The target is carboxypeptidase Y inhibitor from Saccharomycetales.

Target sequence: MTLITISQSLDEAFTKNKIVPDVVDDFETQGLLSIEYGPTELVTLGNTLSVSGTQDKPKIQLTLNSPTEDGKIESINEGDKFILVLTDPDAPSNSDHKWSEYLHWLVTDITLPNLKTESGEPEISHFIDAAQGKEVFKYEGPGPPPKTGKHRYVFLLFKQDPKVSKFEAPKDRPNWGTGTPSSGVRDWIKAQAPGSKLLAVNFFYAQNEDN

Starting minibinder sequence: DNRRLLVLPAPGGLMAALTVYPSGEGEIRVLEHESQELIYSRPVDARRYRTLYEAFQEESEKALAEVLR

Predicted structure:
Amino acid sequence: MTLITISQSLDEAFTKNKIVPDVVDDFETQGLLSIEYGPTELVTLGNTLSVSGTQDKPKIQLTLNSPTEDGKIESINEGDKFILVLTDPDAPSNSDHKWSEYLHWLVTDITLPNLKTESGEPEISHFIDAAQGKEVFKYEGPGPPPKTGKHRYVFLLFKQDPKVSKFEAPKDRPNWGTGTPSSGVRDWIKAQAPGSKLLAVNFFYAQNEDN
Amino acid sequence: DNRRLLVLPAPGGLMAALTVYPSGEGEIRVLEHESQELIYSRPVDARRYRTLYEAFQEESEKALAEVLR
């Protein structure tokens, strides 16, 4: 698998599962977001995980793409801060978006330690630790209602614009507090964290056992 | 636990996962994408590669070839 193959796999998954355009506009992926709930519970671009296995915070890593061919991979510099999101565009179901997007996790102002390797080279692989940020909405695991089918649970990682240091938190989880069905992460970023750069997306499906 | 992880779906309803420990040693796995059932695994030495992407690319291709043989 080449870098083009990795990017192609991501783009195909986002299109096939309508992550683009339901959750985000088309974007150039800057890295691979690795999300692990357990040794055999890996988030892999649209696989199905159990509700019971996804109730606790996962381990999250960003591996940046190589910049050699593109020249457009976002740099990570000292002082940069990040936003981590988990959102459900299928609340209460894929065919009824009255409560969509449902905000499951919002962490802002995340800092990354260890920007350089021991040899002084830029580190390309970073653990994303919510404890190194401000947990605006604590992790709430998937809770799809009975008989609503599979829900998409979408993780997003943004780099904050250093010129924007304060932003208003969403008021609530349904519709990200707007009262407008289907408003969600991209609307909040545009309104409250403008200039934030979307780096990476990953997602999984979960459903109630009673379907 | 400071292990690095790269995971992607692969053709045929499969997925590949590379885990690399701080020592540079690791493991390449092939799983069923939907069920996450382990199909194949073996140790790898990521220190042979310049980057985690190169290690993942080369080792996942080899592991997938073993499964499809």
């Amino acid at each position: 698998m080449t870098l083009i193959t990795i990017s192609q796999s991501l783009d195909e998954a986002f299109t096939k599962n309508k992550i683009v355009p339901d959750v985000v506009d088309d974007f150039e992926t800057q890295g691979l977001l690795s999300i692990e709930y357990g040794p055999t519970e890996l988030v892999t671009l649209g696989n199905t995980l159990s509700v019971s296995g996804t109730q606790d915070k996962p381990k999250i890593q960003l591996t940046l793409n190589s910049p050699t061919e593109d020249g457009k991979i976002e740099s990570i510099n000292e002082g940069d801060k990040f936003i981590l999101v988990l959102t459900d565009p299928d609340a209460p179901s894929n065919s009824d978006h009255k409560w969509s997007e449902y905000l499951h996790w919002l962490v802002t102002d995340i800092t990354l330690p260890n920007l350089k390797t021991e040899s002084g080279e830029p580190e390309i692989s970073h653990f994303i630790d919510a404890a190194q940020g401000k947990e605006v909405f604590k992790y709430e695991g998937p809770g799809p209602p009975p008989k609503t089918g599979k829900h998409r649970y979408v993780f997003l990682l943004f780099k904050q614009d250093p010129k924007v240091s304060k932003f208003e938190a969403p008021k609530d989880r349904p519709n990200w507090g707007t009262g407008t069905p289907s408003s969600g992460v991209r609307d909040w970023i545009k309104a409250q964290a403008p200039g934030s750069k979307l780096l990476a997306v990953n997602f999984f499906y979960a459903q109630n056992e009673d379907n | 636990d400071n292990r690095r992880l790269l995971v992607l779906p692969a053709p045929g309803g499969l997925m590949a996962a590379l885990t690399v420990y701080p020592s540079g040693e690791g493991e390449i796995r092939v799983l069923e994408h939907e069920s996450q059932e382990l199909i194949y695994s073996r140790p790898v030495d990521a220190r042979r590669y310049r980057t985690l992407y190169e290690a993942f690319q080369e080792e996942s291709e080899k592991a997938l070839a073993e499964v499809l043989r």

Every structure and binding outcome described here comes from computation, not experiment.

## Mutant 1: p.Tyr53Met

Binder Tyr53, on the helix, rests against target Ile6, Thr63 and Asn65 and hydrogen-bonds to Asn65. Changing it to methionine gives a predicted gain, and this mutant becomes the parent, the design on which further changes are made. Met53 gives up the hydrogen bond but keeps those neighbours and reaches target Leu32. A flexible, nonpolar chain probably fits this partly hydrophobic patch better than a rigid phenol.

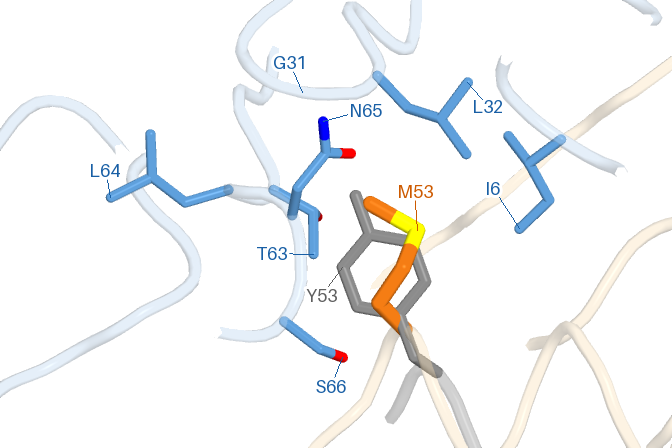
The p.Tyr53Met change, with the old side chain in gray, the new one in orange, and target residues including Ile6, Leu32, Thr63 and Asn65 in blue. Each close-up shows one of several predicted models, with close polar atoms joined by dashes; only those that persist from model to model count as bonds in the text.

## Mutant 2: p.His33Arg and p.Lys62Ala

In a binder loop, His33 hydrogen-bonds to target Thr44 and lies against Asn47, while binder Lys62, on the helix, has no steady partner. With arginine and alanine in their places, predicted affinity increases, and both changes join Met53 in the parent. Arg33 keeps the histidine's contacts and adds a hydrogen bond to the backbone of target Leu45; Ala62 makes no lasting contact. The new bond need not be the cause, and neither change can take sole credit.

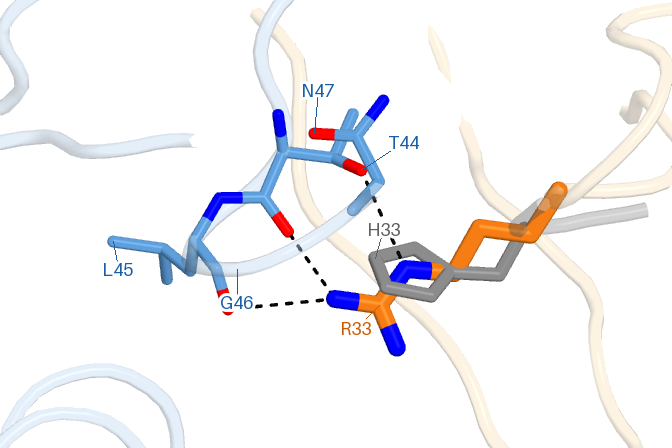
The p.His33Arg change beside target Thr44, Leu45, Gly46 and Asn47.

## Mutant 3: p.Leu5Ala and p.Leu52Arg

Leu5, on the binder's first strand, makes backbone hydrogen bonds to target Ser34 and Gln61 and leans on Glu36. Binder Leu52, on the helix, only grazes target Thr63, Ile124 and Ser125. The pair of changes is expected to reduce affinity sharply. Ala5 keeps the backbone bonds but loses Glu36, and Arg52 hardly engages the target. Lost packing, a poorly accommodated charge or both could be responsible.

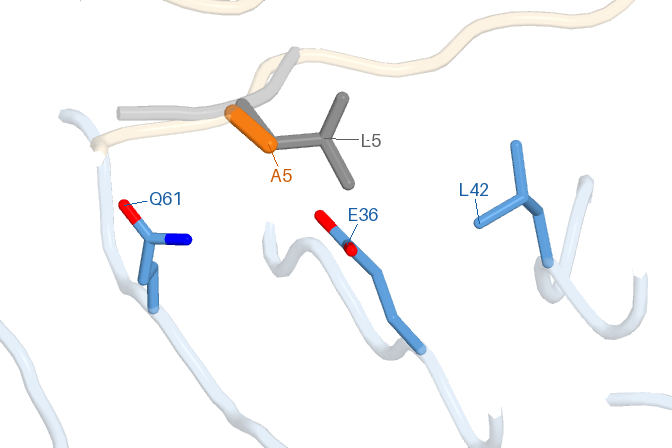
The p.Leu5Ala change with target Glu36, Leu42 and Gln61.

## Mutant 4: p.Met53Asn

Asparagine replaces the parent's Met53, which sits against target Ile6, Thr63 and Asn65. The modelled interaction gets weaker, so methionine stays. Asn53 finds a hydrogen bond to the backbone of target Leu64 but loses the methionine's packing. A short polar group seems a poor substitute for nonpolar surface here.

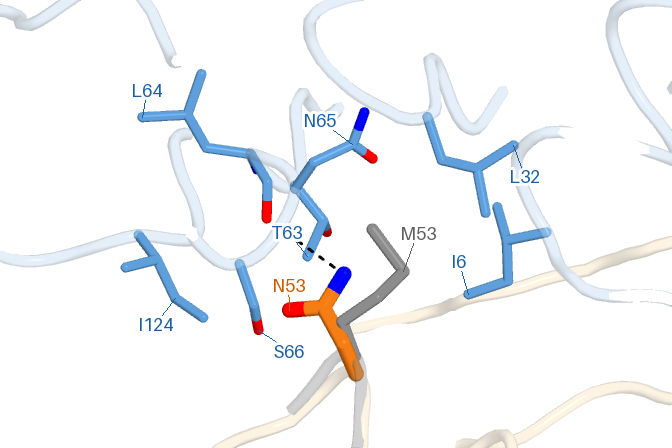
The p.Met53Asn change among target Ile6, Thr63, Leu64 and Asn65.

## Mutant 5: p.Gln57Ala

Further along the binder helix, Gln57 hydrogen-bonds to the backbone of target Leu3 and touches Ile6. Trimming it to alanine is predicted to be harmless, though without a gain the parent keeps glutamine. Ala57 makes a main-chain hydrogen bond with target Met1 and contacts Thr2, while binder Met53 picks up target Leu3. The target's N-terminus appears able to settle differently and compensate.

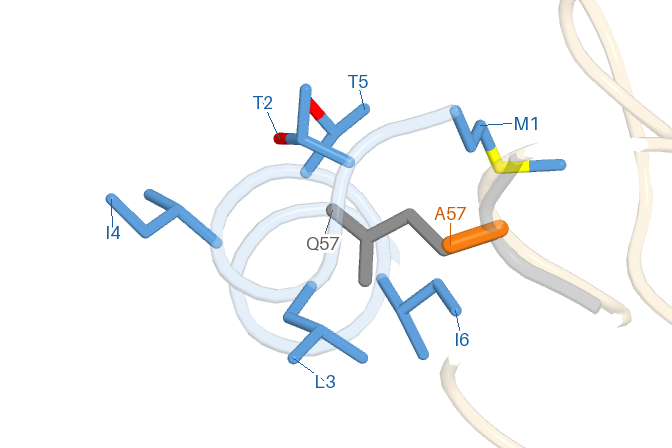
The p.Gln57Ala change next to target Met1 through Ile6.

## Mutant 6: p.Met53Tyr

This change returns tyrosine to binder position 53, where methionine contacts target Ile6, Thr63 and Asn65. Predicted affinity decreases. Tyr53 holds those contacts, adds target Leu64 and regains the hydrogen bond to Asn65, but binder Leu8 parts from target Leu32. The ring may disturb the packing nearby, and the ranking agrees with mutant 1.

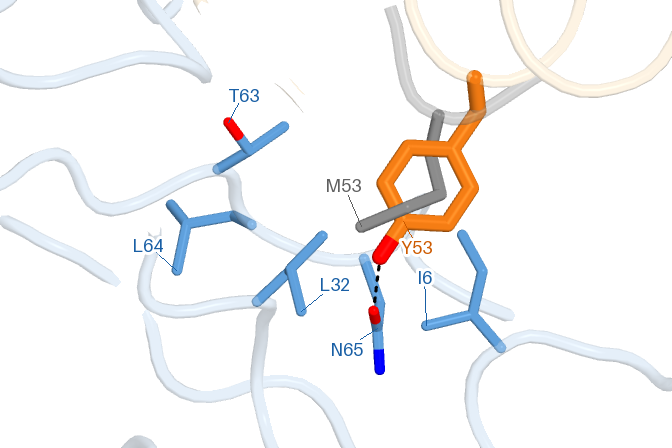
The p.Met53Tyr change with target Ile6, Leu32, Thr63, Leu64 and Asn65.

## Mutant 7: p.Glu58Val

Glu58, on the binder helix, has no persistent contact with the target. Valine leaves predicted affinity about where it was and is not carried forward. Although binder Met53 now touches target Leu64, Val58 itself finds no partner, which probably explains why losing the charge matters so little.

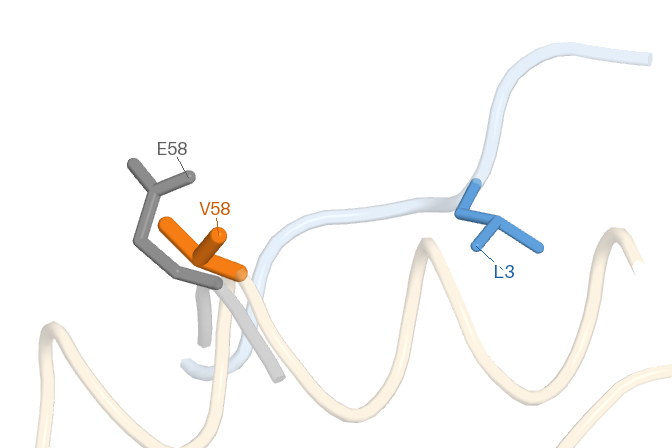
The p.Glu58Val change, shown with target Leu3.

## Mutant 8: p.Arg3Tyr

Arg3, in the binder's N-terminal loop, forms a salt bridge with target Glu36 and a backbone hydrogen bond to Gln61, but also lies near the positive charge of target Lys59. With tyrosine, the modelled interaction is essentially unchanged, and the parent stands. Tyr3 keeps the backbone bond and hydrogen-bonds to both Glu36 and Lys59. These bonds and the relief of repulsion plausibly offset the lost salt bridge.

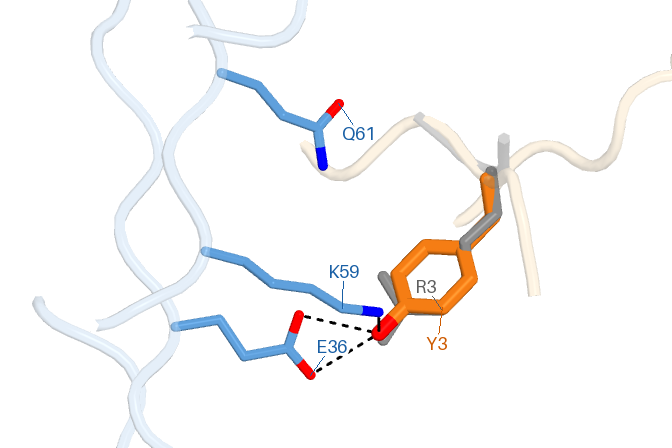
The p.Arg3Tyr change with target Glu36, Lys59 and Gln61.

## Mutant 9: p.Arg4His

At the start of the binder's first strand, Arg4 pairs with the charge of target Glu123 and rests on Ser125. Histidine is expected to have little effect on affinity, so arginine remains. His4 loses the salt bridge but hydrogen-bonds to Ser125 and contacts target Phe127, apparently an even trade.

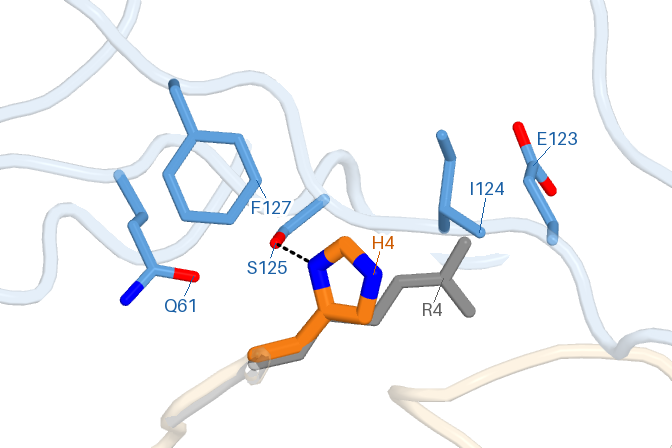
The p.Arg4His change near target Glu123, Ser125 and Phe127.

## Mutant 10: p.Val7Asn and p.Gln36Asn

Binder Val7, on the first strand, sits against target Leu42 and Thr44. Binder Gln36, in a loop, lies along target Thr40 to Leu42 and hydrogen-bonds to the backbone of Glu41 and Leu42. Making both asparagine brings a predicted loss. Asn7 exchanges its packing for a bond to the backbone of target Val43, and Asn36 loses the bond to Glu41. Either added polarity at position 7 or shorter reach at 36 could account for the result.

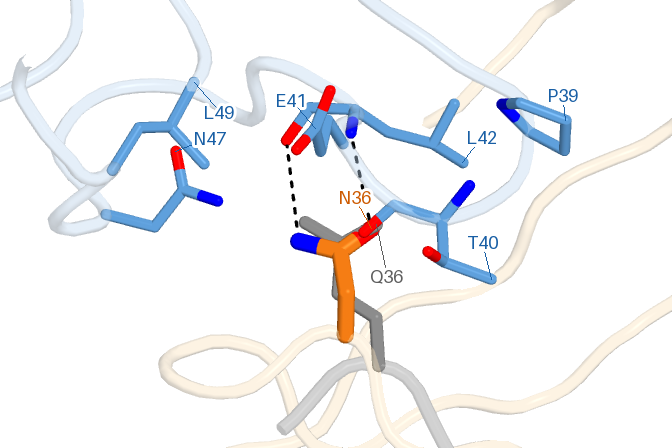
The p.Gln36Asn change beside target Thr40, Glu41 and Leu42.

## Mutant 11: p.Arg3Asn and p.Arg33Glu

Two binder arginines change together: Arg3, the salt-bridge partner of target Glu36, and Arg33, which hydrogen-bonds to target Thr44 and Leu45. Predicted affinity holds roughly steady, and the parent is retained. Asn3 keeps only its backbone bond to target Gln61, while Glu33 touches target Thr44 and Asn47 without hydrogen bonding. Unless the changes offset each other, neither positive charge seems essential, nor do the bonds made by Arg33.

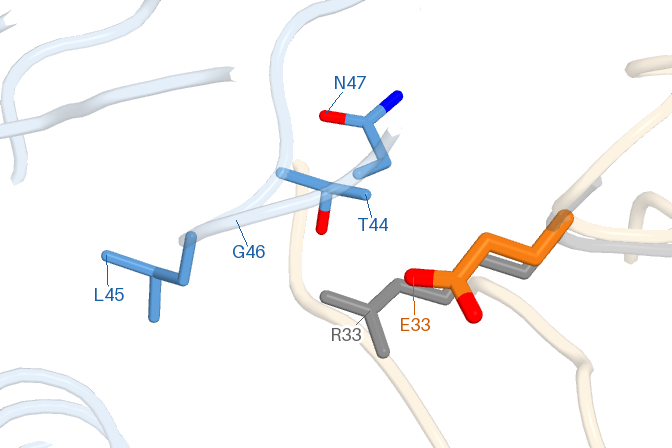
The p.Arg33Glu change along target Thr44 through Asn47.

## Mutant 12: p.Leu8Glu and p.Gln57Phe

Leu8, on the binder's first strand, nestles against target Ile6 and Leu32, and binder Gln57 contacts target Ile6 and the backbone of Leu3. Together the changes are predicted to be very harmful. Glu8 still touches Ile6 and hydrogen-bonds to target Ser9 but leaves Leu32; Phe57 merely brushes target Ile4 and Thr5. A carboxylate in a hydrophobic site is a likely cost, although the phenylalanine may contribute too.

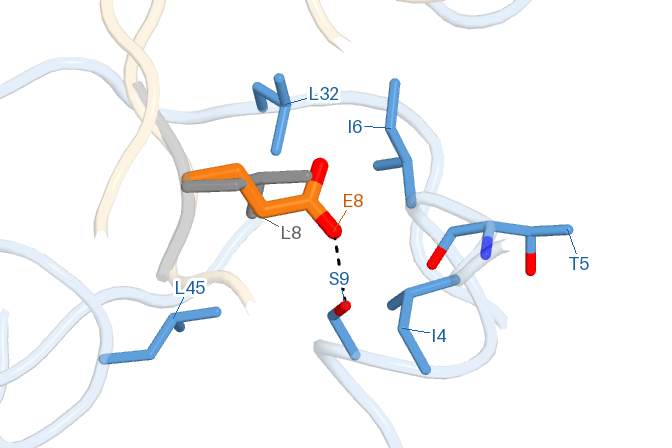
The p.Leu8Glu change among target Ile6, Ser9, Leu32 and Leu45.

## Mutant 13: p.Arg33Phe and p.Met53Ile

Here phenylalanine replaces binder Arg33, with its bonds to target Thr44 and Leu45, and isoleucine replaces binder Met53, which meets target Ile6, Thr63 and Asn65. The combination is predicted to be neutral and is not adopted. Phe33 lies against target Thr44, Gly46 and Asn47, and Ile53 retains Ile6 and Thr63. This fits a tolerant position 33 and a preference for aliphatic side chains at 53.

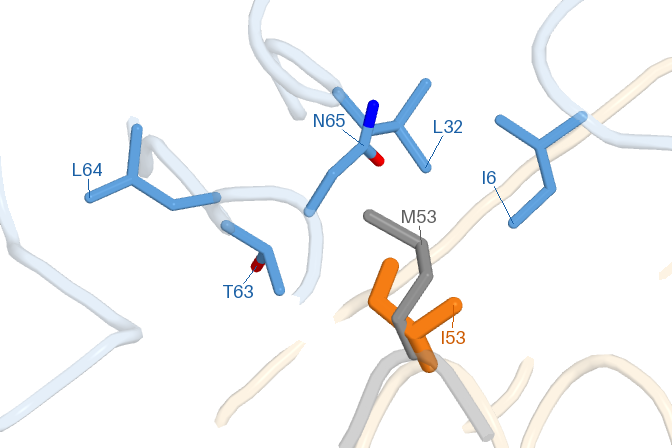
The p.Met53Ile change with target Ile6, Leu32, Thr63 and Asn65.

## Mutant 14: p.Leu5Ala and p.Leu6Phe

These leucines are neighbours on the binder's first strand. Leu5 bonds through its backbone to target Ser34 and Gln61 and touches Glu36, while Leu6 contacts target Leu32 and Thr63. The result is a large predicted loss. No reliable binding arrangement emerges, so there are no new contacts to interpret. Sharing p.Leu5Ala with mutant 3 casts suspicion on that change, but neither mutant isolates it.

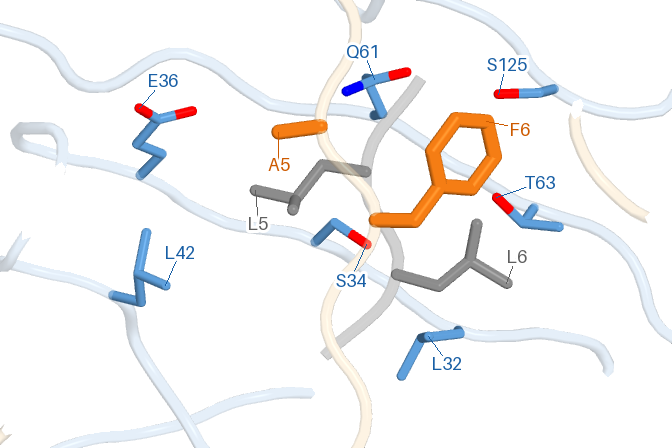
The p.Leu5Ala and p.Leu6Phe changes with target Leu32, Ser34, Glu36, Gln61 and Thr63.

## Mutant 15: p.Arg3Met and p.Gln36Ser

In the parent, Arg3 pairs with target Glu36, and binder Gln36 grips the backbone of target Glu41 and Leu42. Substituting methionine and serine is expected to reduce affinity. Met3 keeps just the backbone bond to target Gln61, Ser36 reaches only target Thr40, and binder Met15 loses target Leu42. Since position 3 tolerates other replacements, the shortened side chain at 36 is the likelier cause.

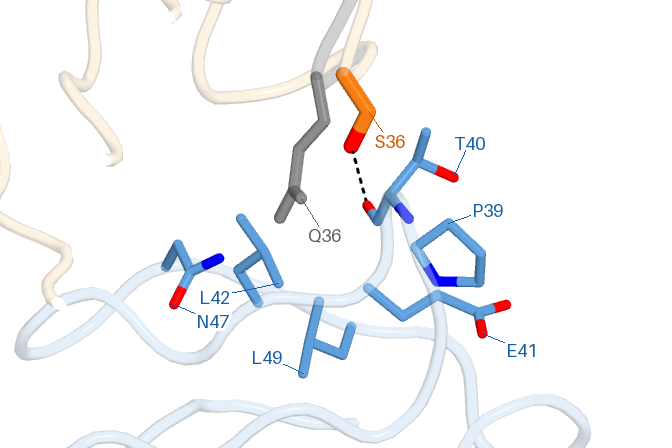
The p.Gln36Ser change next to target Thr40, Glu41 and Leu42.

## Mutant 16: p.Met15Trp

Met15, on the binder's second strand, covers target Leu42 and Thr44. With tryptophan, the modelled interaction gets much weaker. Trp15 touches the same residues, but its surroundings shift: binder Val7 loses target Leu42, which binder Leu5 now contacts, and binder Leu8 and Gln36 lose packing against target Leu32 and Glu41, respectively. The bulky indole probably crowds an already snug region.

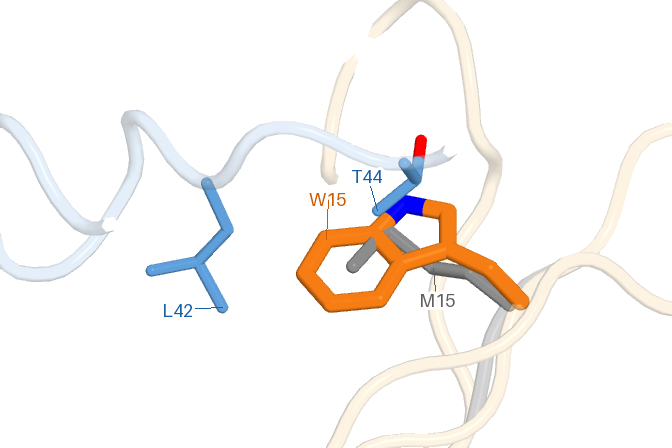
The p.Met15Trp change with target Leu42 and Thr44.

## Mutant 17: p.Leu8Trp

Tryptophan now replaces binder Leu8, the neighbour of target Ile6 and Leu32. Predicted affinity decreases steeply. Trp8 keeps both partners and extends to target Ile4, Ser9, Leu10 and Leu45, yet binder Leu6, Val7 and Arg33 lose their packing against target Leu32, Thr44 and Asn47, respectively. The ring may act as a wedge, gaining local contacts at the expense of the wider fit.

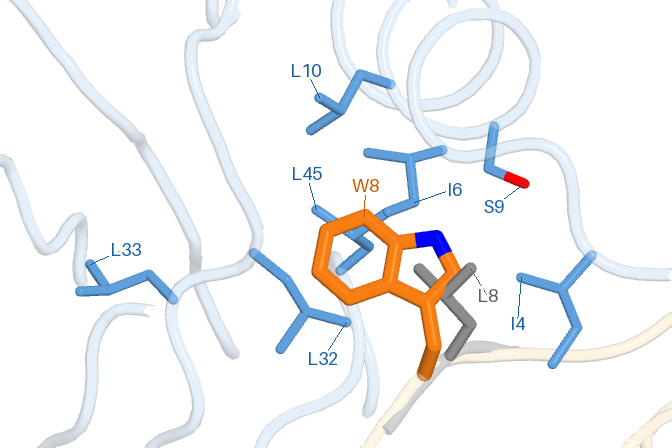
The p.Leu8Trp change among target Ile4, Ile6, Ser9, Leu10, Leu32 and Leu45.

## Mutant 18: p.Leu5Ile and p.Gln57Ala

Binder Leu5, which touches target Glu36 and bonds to Ser34 and Gln61, becomes isoleucine, and binder Gln57, which contacts target Leu3 and Ile6, becomes alanine. There is no clear predicted gain or loss, so the parent stays. Ile5 preserves the leucine's contacts and adds target Leu42, while Ala57 settles against target Met1 to Leu3. As p.Gln57Ala is neutral alone, isoleucine seems an adequate stand-in for leucine.

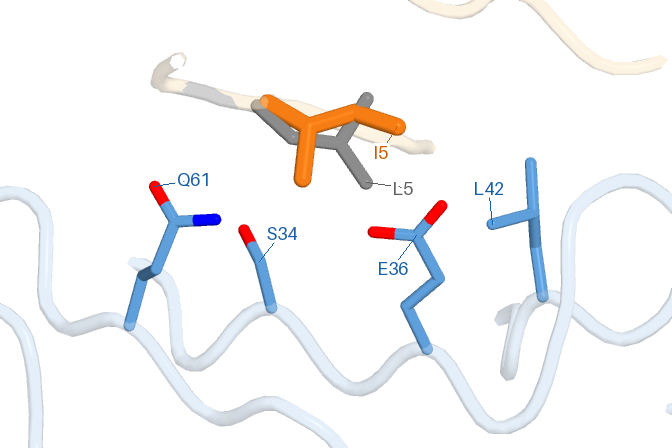
The p.Leu5Ile change with target Ser34, Glu36, Leu42 and Gln61.

## The final design

The best design is mutant 2, carrying p.Tyr53Met, p.His33Arg and p.Lys62Ala. It shows a large predicted gain over the start, and its interface is modelled with confidence.

Final sequence: DNRRLLVLPAPGGLMAALTVYPSGEGEIRVLERESQELIYSRPVDARRYRTLMEAFQEESEAALAEVLR

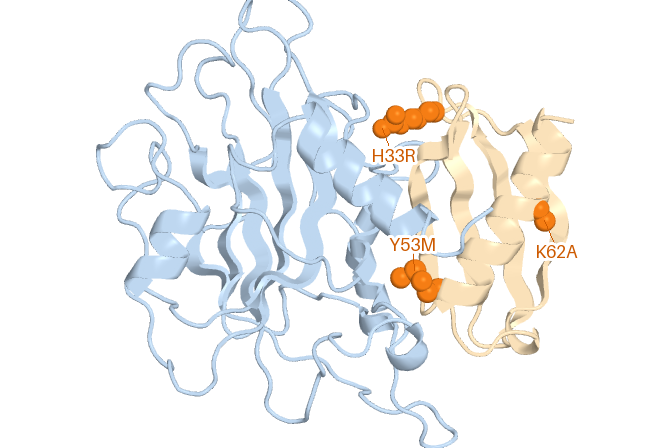
The final complex, with the target in pale blue, the binder in pale orange, and the side chains that differ from the start as orange spheres.

## What this target wants from a binder

The predictions favor an interface built on the binder's first strand, with backbone hydrogen bonds from position 5 to target Ser34 and Gln61 and medium-sized hydrophobic side chains alongside: leucine or isoleucine at 5, then Leu6, Val7 and Leu8. The evidence for positions 5 to 7 comes only from paired changes. Binder Met15 and the long amide of Gln36 hold the target loop around Leu42. At binder position 53, facing target Ile6 and Thr63, methionine is favored and isoleucine appears acceptable. Binder positions 3, 4, 33 and 58 look permissive, and 57 accepts alanine.

The clearest things to avoid in the binder are tryptophan at 8 or 15 and tyrosine or asparagine at 53. Paired changes also warn against alanine at 5, asparagine at 7, glutamate at 8 and shorter side chains at 36, while Phe6, Arg52 and Phe57 appear only in mutants with large predicted losses. Overall, the predictions favor well-fitted nonpolar packing over extra bulk or a hydrogen bond gained at its expense.